User: The target is a DUF3168 domain-containing protein.

Target sequence: MDPQQELFTELLIRIKAEGYDVYDGFLPPEGTPYPFVYLADSQQTDVANKSAVFGNVYQTIHVWSNTPKNRGTVSEMLLGIKNICRRMRDTDNFTWLLKNVSQRILPDNTTKEPLLHGILEVEFKFY

Starting binder: RSPEQERRRKAERRELERQFDEHTARLHALFRAIPANAGGSGARQADLKRQWGETAAAQVEVMRRYLQAGMQ

Predicted structure:
Amino acid sequence: MDPQQELFTELLIRIKAEGYDVYDGFLPPEGTPYPFVYLADSQQTDVANKSAVFGNVYQTIHVWSNTPKNRGTVSEMLLGIKNICRRMRDTDNFTWLLKNVSQRILPDNTTKEPLLHGILEVEFKFY
Amino acid sequence: RSPEQERRRKAERRELERQFDEHTARLHALFRAIPANAGGSGARQADLKRQWGETAAAQVEVMRRYLQAGMQ
Repeated sequence: MDPQQELFTELLIRIKAEGYDVYDGFLPPEGTPYPFVYLADSQQTDVANKSAVFGNVYQTIHVWSNTPKNRGTVSEMLLGIKNICRRMRDTDNFTWLLKNVSQRILPDNTTKEPLLHGILEVEFKFY
Repeated sequence: RSPEQERRRKAERRELERQFDEHTARLHALFRAIPANAGGSGARQADLKRQWGETAAAQVEVMRRYLQAGMQ
């Protein structure tokens, strides 16, 4: 199994298990309720030898809400996702260590309907 | 929402879906190209990563516009 694909799949499963709608690689259907999570593409670096593959995976995770006055909701979702990342230990083929986390919450005031955009950038080491 | 407004909204969302898919395809191509160039030119690697960053930002901007159009 490709490390970044295994991590992506595990994140998808665990974020869904928290009760969030999660989308990857496509736009949510019209009428999809807020809030929801978008798992963006990831980048991987690795070194392989005869016995093991190890390296890093960088993943970006987005949270969208249509209710800016509910900033606490986006913050709570980001915290929950960070906790999933912190608890990521063993998956089927790899062991994970969360190395770095960066978080932003951006209001979108540009037009008619307000949006709130949470961004989580995570770096995992895998063994 | 008037019938004319609904037609414009639907047309805008269809165009944004096309743009999203285009950026997604570019990201997948870059995802393959960056590791394939790992032993190659450092200047090319930096350029590929720059293109990746730009395309990723564009994809999310299209998603933002798509969401705005879906709200009204």

Advisor: All structures and binding effects here are model predictions, so experiments might show something different.

User: What does L27R+M63T do to the binder?

Advisor: It ranks lower than the start. Binder Leu27 originally rests against target Asp41, and binder Met63 against target Leu27, Tyr38 and Trp64. The variant cannot be placed reliably, so its contacts are unknown, and neither substitution can be blamed alone.

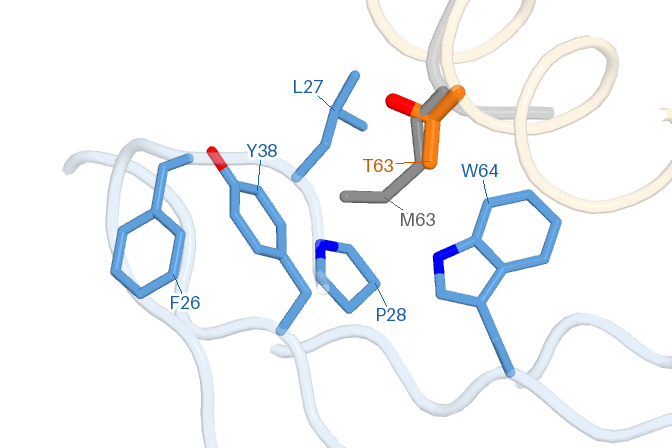
M63T, with the old side chain gray, the new one orange, and target residues including Leu27, Tyr38 and Trp64 blue. Here and below, any dashes link polar atoms that lie close in one sampled model; only those that persist from model to model count as bonds in the text.

User: And R9Y+Y66E?

Advisor: The modelled interaction gets weaker. Binder Arg9 forms a salt bridge with target Glu30, while binder Tyr66 lies on target Leu27 and hydrogen-bonds to the Pro28 backbone. The new arrangement is uncertain, but removing positive charge and adding negative charge near Glu30 is plausibly unfavorable.

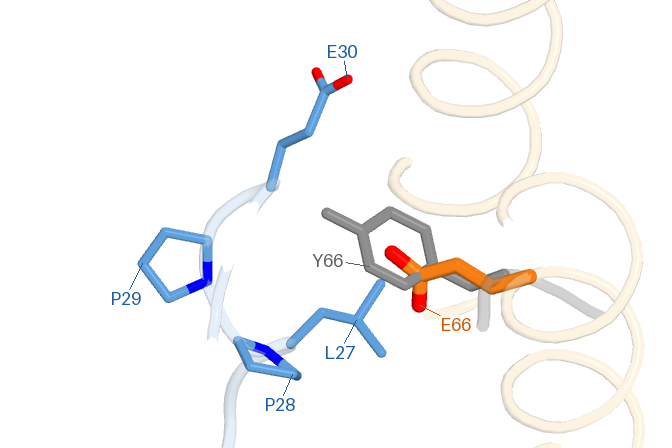
Y66E, overlaid on the earlier design's pose, beside target Leu27, Pro28 and Glu30.

User: What about P35L?

Advisor: The ranking is essentially unchanged. Binder Pro35 has no lasting contact, and leucine only grazes target Gln44. Gains elsewhere at target Gln43 and Gln44 may be offset by losses at Gly25 and Tyr38.

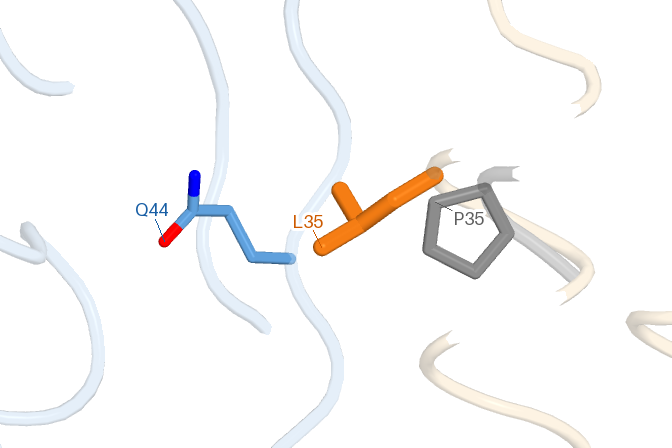
P35L beside target Gln44.

User: How does Q68E fare?

Advisor: It ranks about level, leaving the start as the current lead. Binder Gln68 hydrogen-bonds to target Thr111 and contacts Leu115, whereas glutamate merely brushes Thr110 and Leu115. Binder Arg64 also loses its salt bridge to target Asp108, suggesting these polar links contribute little.

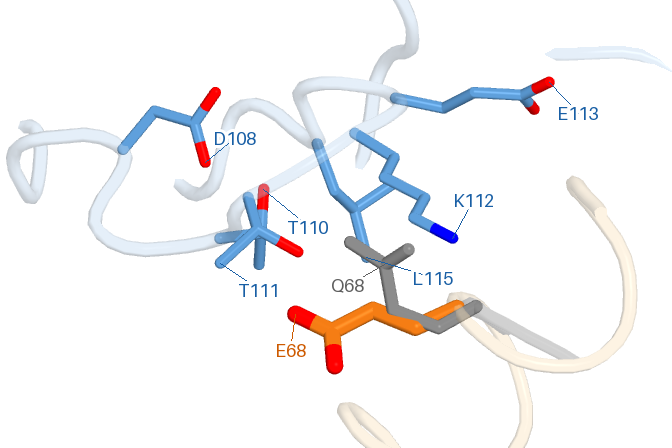
Q68E near target Asp108, Thr110, Thr111 and Leu115.

User: And Q68L?

Advisor: The modelled interaction gets stronger, and this design becomes the current lead. Leucine gives up the hydrogen bond but nestles against target Thr111 and Leu115, while binder Met71 gains contact with target Tyr34. This patch seems to favor nonpolar packing.

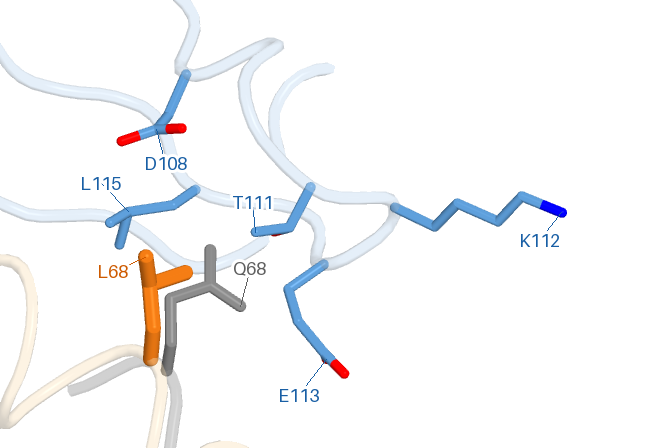
Q68L near target Thr111 and Leu115.

User: What happens with F20I+L68M?

Advisor: It ranks far lower than the current lead, with no dependable docking. Binder Phe20 had covered target Gly25, Phe26, Leu27 and Tyr38, and isoleucine may be a poor replacement for that broad ring. Binder Leu68 is replaced too, however, so the cause is not isolated.

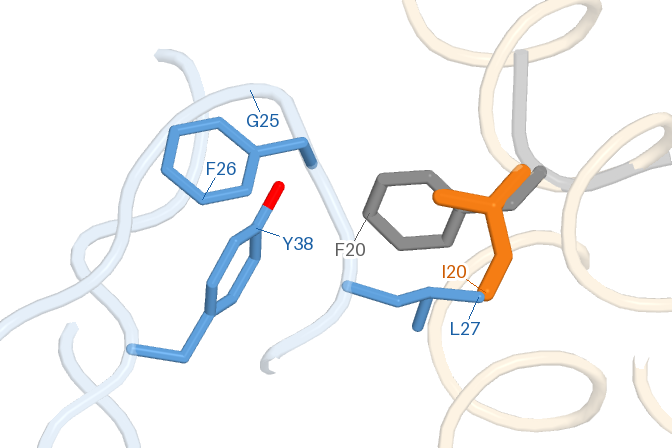
F20I, overlaid on the earlier design's pose, beside target Gly25, Phe26, Leu27 and Tyr38.

User: How about R64L+Y66V?

Advisor: The modelled interaction gets much weaker, and the binder's placement becomes uncertain. Binder Arg64 lies along target Trp64 and makes polar links to Asp108 and Thr110, which leucine cannot form. Valine likewise lacks the reach and hydroxyl of binder Tyr66 at target Leu27 and Pro28. Either loss could matter.

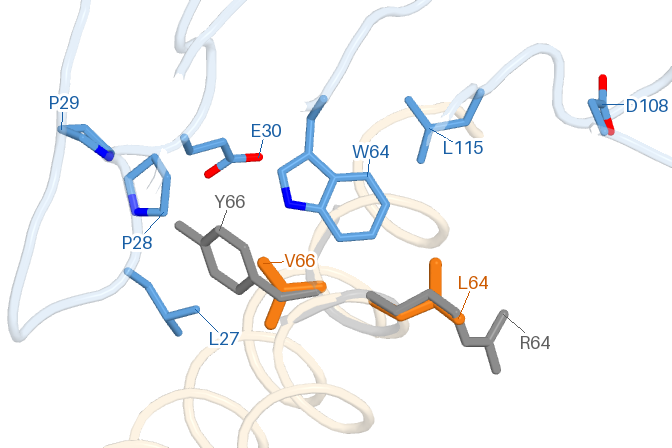
R64L+Y66V near target Leu27, Pro28, Trp64 and Asp108.

User: What does L67G do?

Advisor: This design ranks far lower. Binder Leu67 sits against target Phe36 and Trp64, and no convincing complex emerges with glycine. Removing the side chain probably uncovers those aromatic rings, and glycine's flexibility may also loosen the second helix.

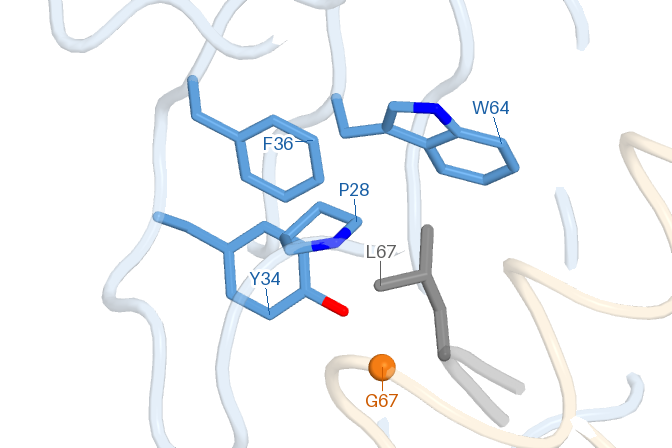
L67G near target Phe36 and Trp64.

User: And F20Y+T24S?

Advisor: It ranks lower. Binder Tyr20 still meets target Phe26 and Leu27, but loses Gly25 and trades packing against Tyr38 for a hydrogen bond. Binder position 24 makes only faint contact either way, and binder Met71 loses target Tyr34 and Leu115. The added hydroxyl may suit this largely nonpolar patch poorly, though serine could contribute.

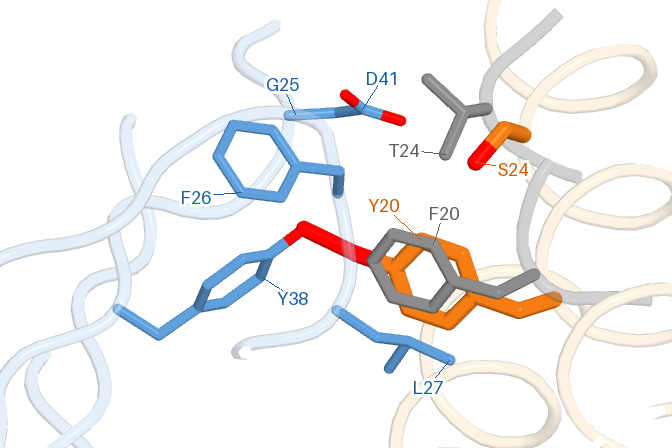
F20Y+T24S near target Phe26, Leu27, Tyr38 and Asp41.

User: What about Q59M?

Advisor: The modelled interaction gets weaker. Binder Gln59 hydrogen-bonds to target Tyr38, whereas methionine finds no stable partner. Binder Phe20 also loses target Gly25 and Tyr38, so the bond may help seat that ring.

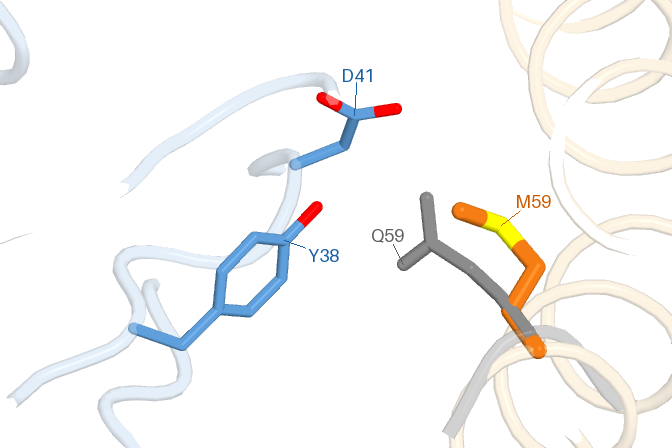
Q59M near target Tyr38 and Asp41.

User: How does F31Q fare?

Advisor: It ranks far higher and joins Q68L in the current lead. Binder Phe31 simply leans on target Gln4. Glutamine hydrogen-bonds with target Gln4 and Ser42, partly through backbone atoms, and contacts Asp41, which also gains a hydrogen bond from binder His28. An amide, able to both donate and accept, apparently suits this polar stretch better than a phenyl ring.

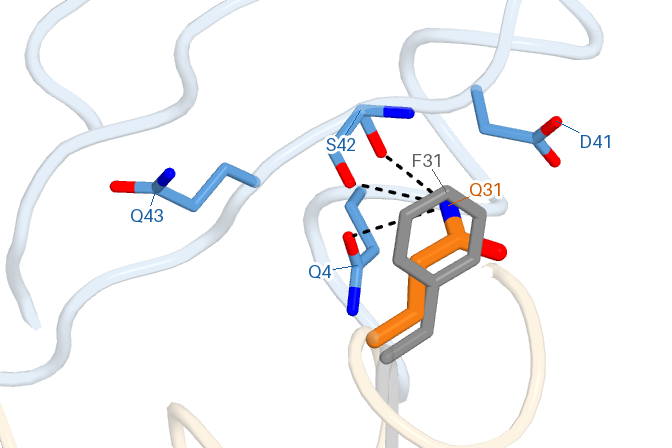
F31Q near target Gln4, Asp41 and Ser42.

User: What happens with R13M+P35L?

Advisor: The modelled interaction gets stronger, and both substitutions are carried forward. Binder Met13 touches target Glu30, as arginine did. Binder Leu35 settles against target strand residues Gln44 and Asp46, which proline only skimmed, and binder Gln31 shifts to bond with the Gln44 backbone. P35L was neutral earlier, so it may depend on Gln31, or Met13 may be responsible.

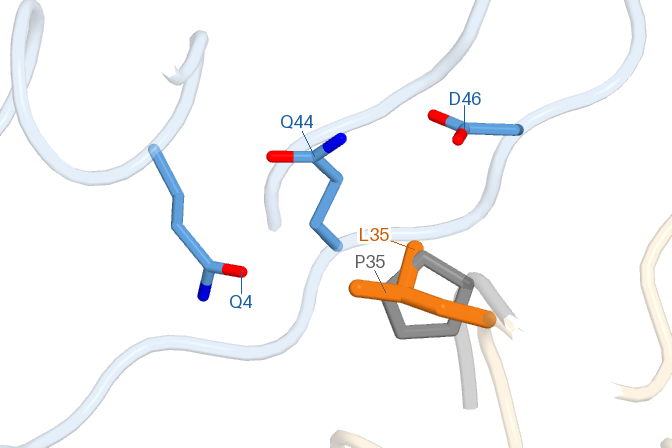
P35L near target Gln4, Gln44 and Asp46.

User: And M63S?

Advisor: The ranking hardly moves, and the current lead stays. Binder Met63 spans target Leu27, Pro28, Phe36, Tyr38 and Trp64, while serine scarcely reaches Leu27 and Trp64. The contacts do not explain why so much lost packing is tolerated.

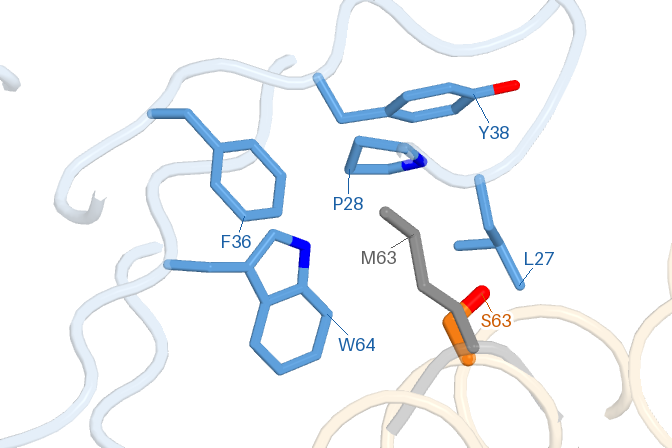
M63S near target Leu27, Phe36, Tyr38 and Trp64.

User: What does L35K do?

Advisor: It ranks about the same and is not kept. Lysine retains contact with target Gln44, loses Asp46, and adds a salt bridge to Asp2 and a hydrogen bond to Gln4. Polar contacts may compensate for the lost packing.

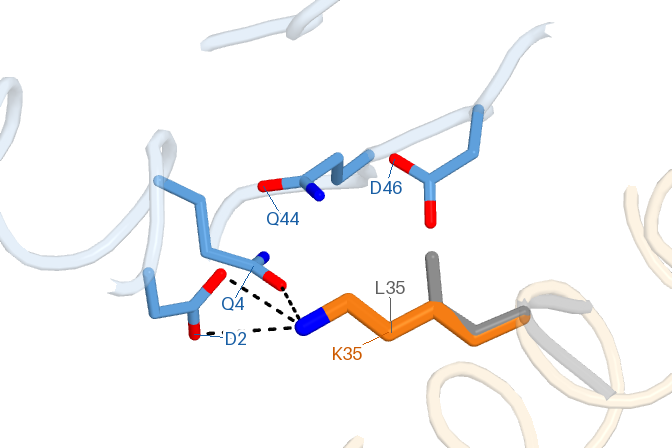
L35K near target Asp2, Gln4, Gln44 and Asp46.

User: How about Q45A?

Advisor: The modelled interaction holds steady, as does the current lead. Binder Gln45 only grazes target Thr45, so alanine probably has little to lose. The hydrogen bond from binder Lys49 to Thr45 also disappears without evident cost.

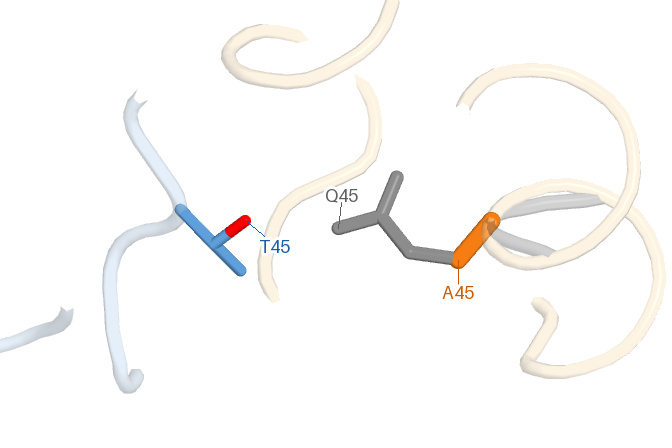
Q45A beside target Thr45.

User: And I34N+L67Y?

Advisor: This pair ranks far lower. Binder Asn34 exchanges isoleucine's packing against target Gln43 for a bond to the Gln44 backbone. Binder Tyr67 keeps target Phe36, Trp64 and Leu115 and adds Leu27 and Pro28, yet contacts with target Thr45 and Tyr58 are lost elsewhere. Either substitution might shift the helices enough to outweigh local gains.

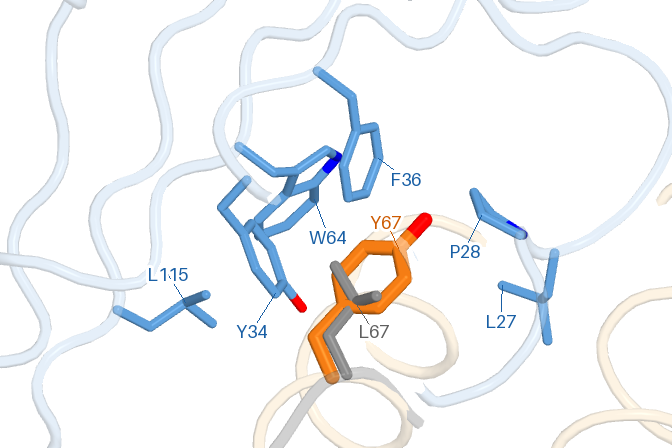
L67Y near target Leu27, Pro28, Phe36, Trp64 and Leu115.

User: What about K49M?

Advisor: It ranks level with the current lead, which stays. Methionine cannot keep lysine's hydrogen bond to target Thr45, but it still touches that residue and adds Gln43, apparently an even trade.

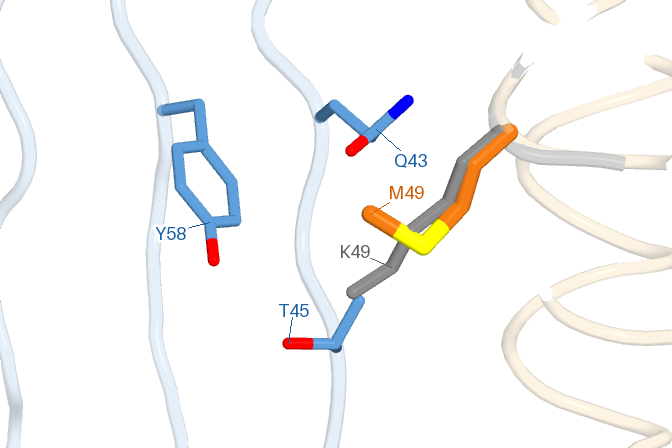
K49M near target Gln43, Thr45 and Tyr58.

User: How does W52L fare?

Advisor: The modelled interaction gets weaker. Binder Trp52 stretches across target Asp41, Ser42, Gln43 and Tyr58, while leucine reaches only Gln43. Binder Gln31 also loses target Gln4 and Gln43, suggesting the large ring supports nearby contacts.

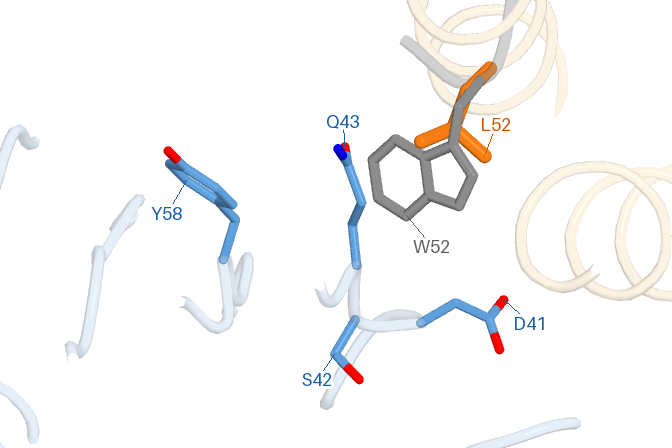
W52L near target Asp41, Ser42, Gln43 and Tyr58.

User: Which design ranks highest overall?

Advisor: The one carrying R13M+F31Q+P35L+Q68L, which ranks far higher than the start.

Its sequence: RSPEQERRRKAEMRELERQFDEHTARLHALQRAILANAGGSGARQADLKRQWGETAAAQVEVMRRYLLAGMQ

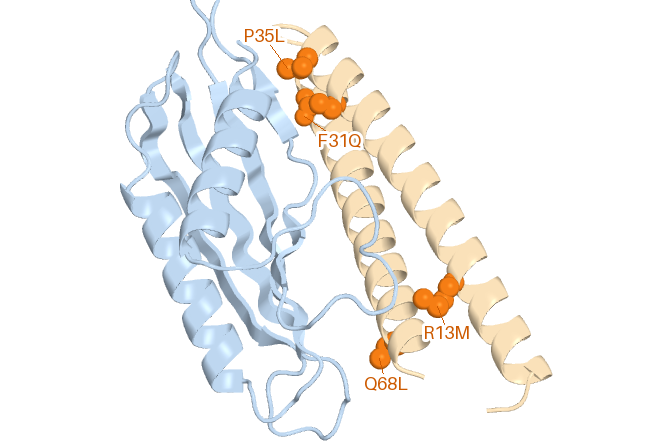
The final complex, with the target pale blue, the binder pale orange, and side chains that differ from the start as orange spheres.

User: What does this target want from a binder?

Advisor: The predictions favor a hydrogen-bonding glutamine at binder position 31, facing target Gln4 and the Ser42 to Gln44 stretch, with a broad tryptophan at binder position 52 nearby. They favor leucines at binder positions 67 and 68, covering target Phe36, Trp64 and Leu115, and glutamine over methionine at binder position 59.

Paired substitutions suggest, less firmly, keeping binder Phe20 and Tyr66 against target Leu27, along with binder Met13, Ile34 and Arg64. Binder position 35 accepts leucine or lysine, and positions 45, 49 and 63 tolerate alanine, methionine and serine respectively.

In the binder, the predictions disfavor glycine at 67, leucine at 52 and phenylalanine at 31. Match each side chain to the chemistry it faces, because extra contacts alone do not ensure stronger predicted binding.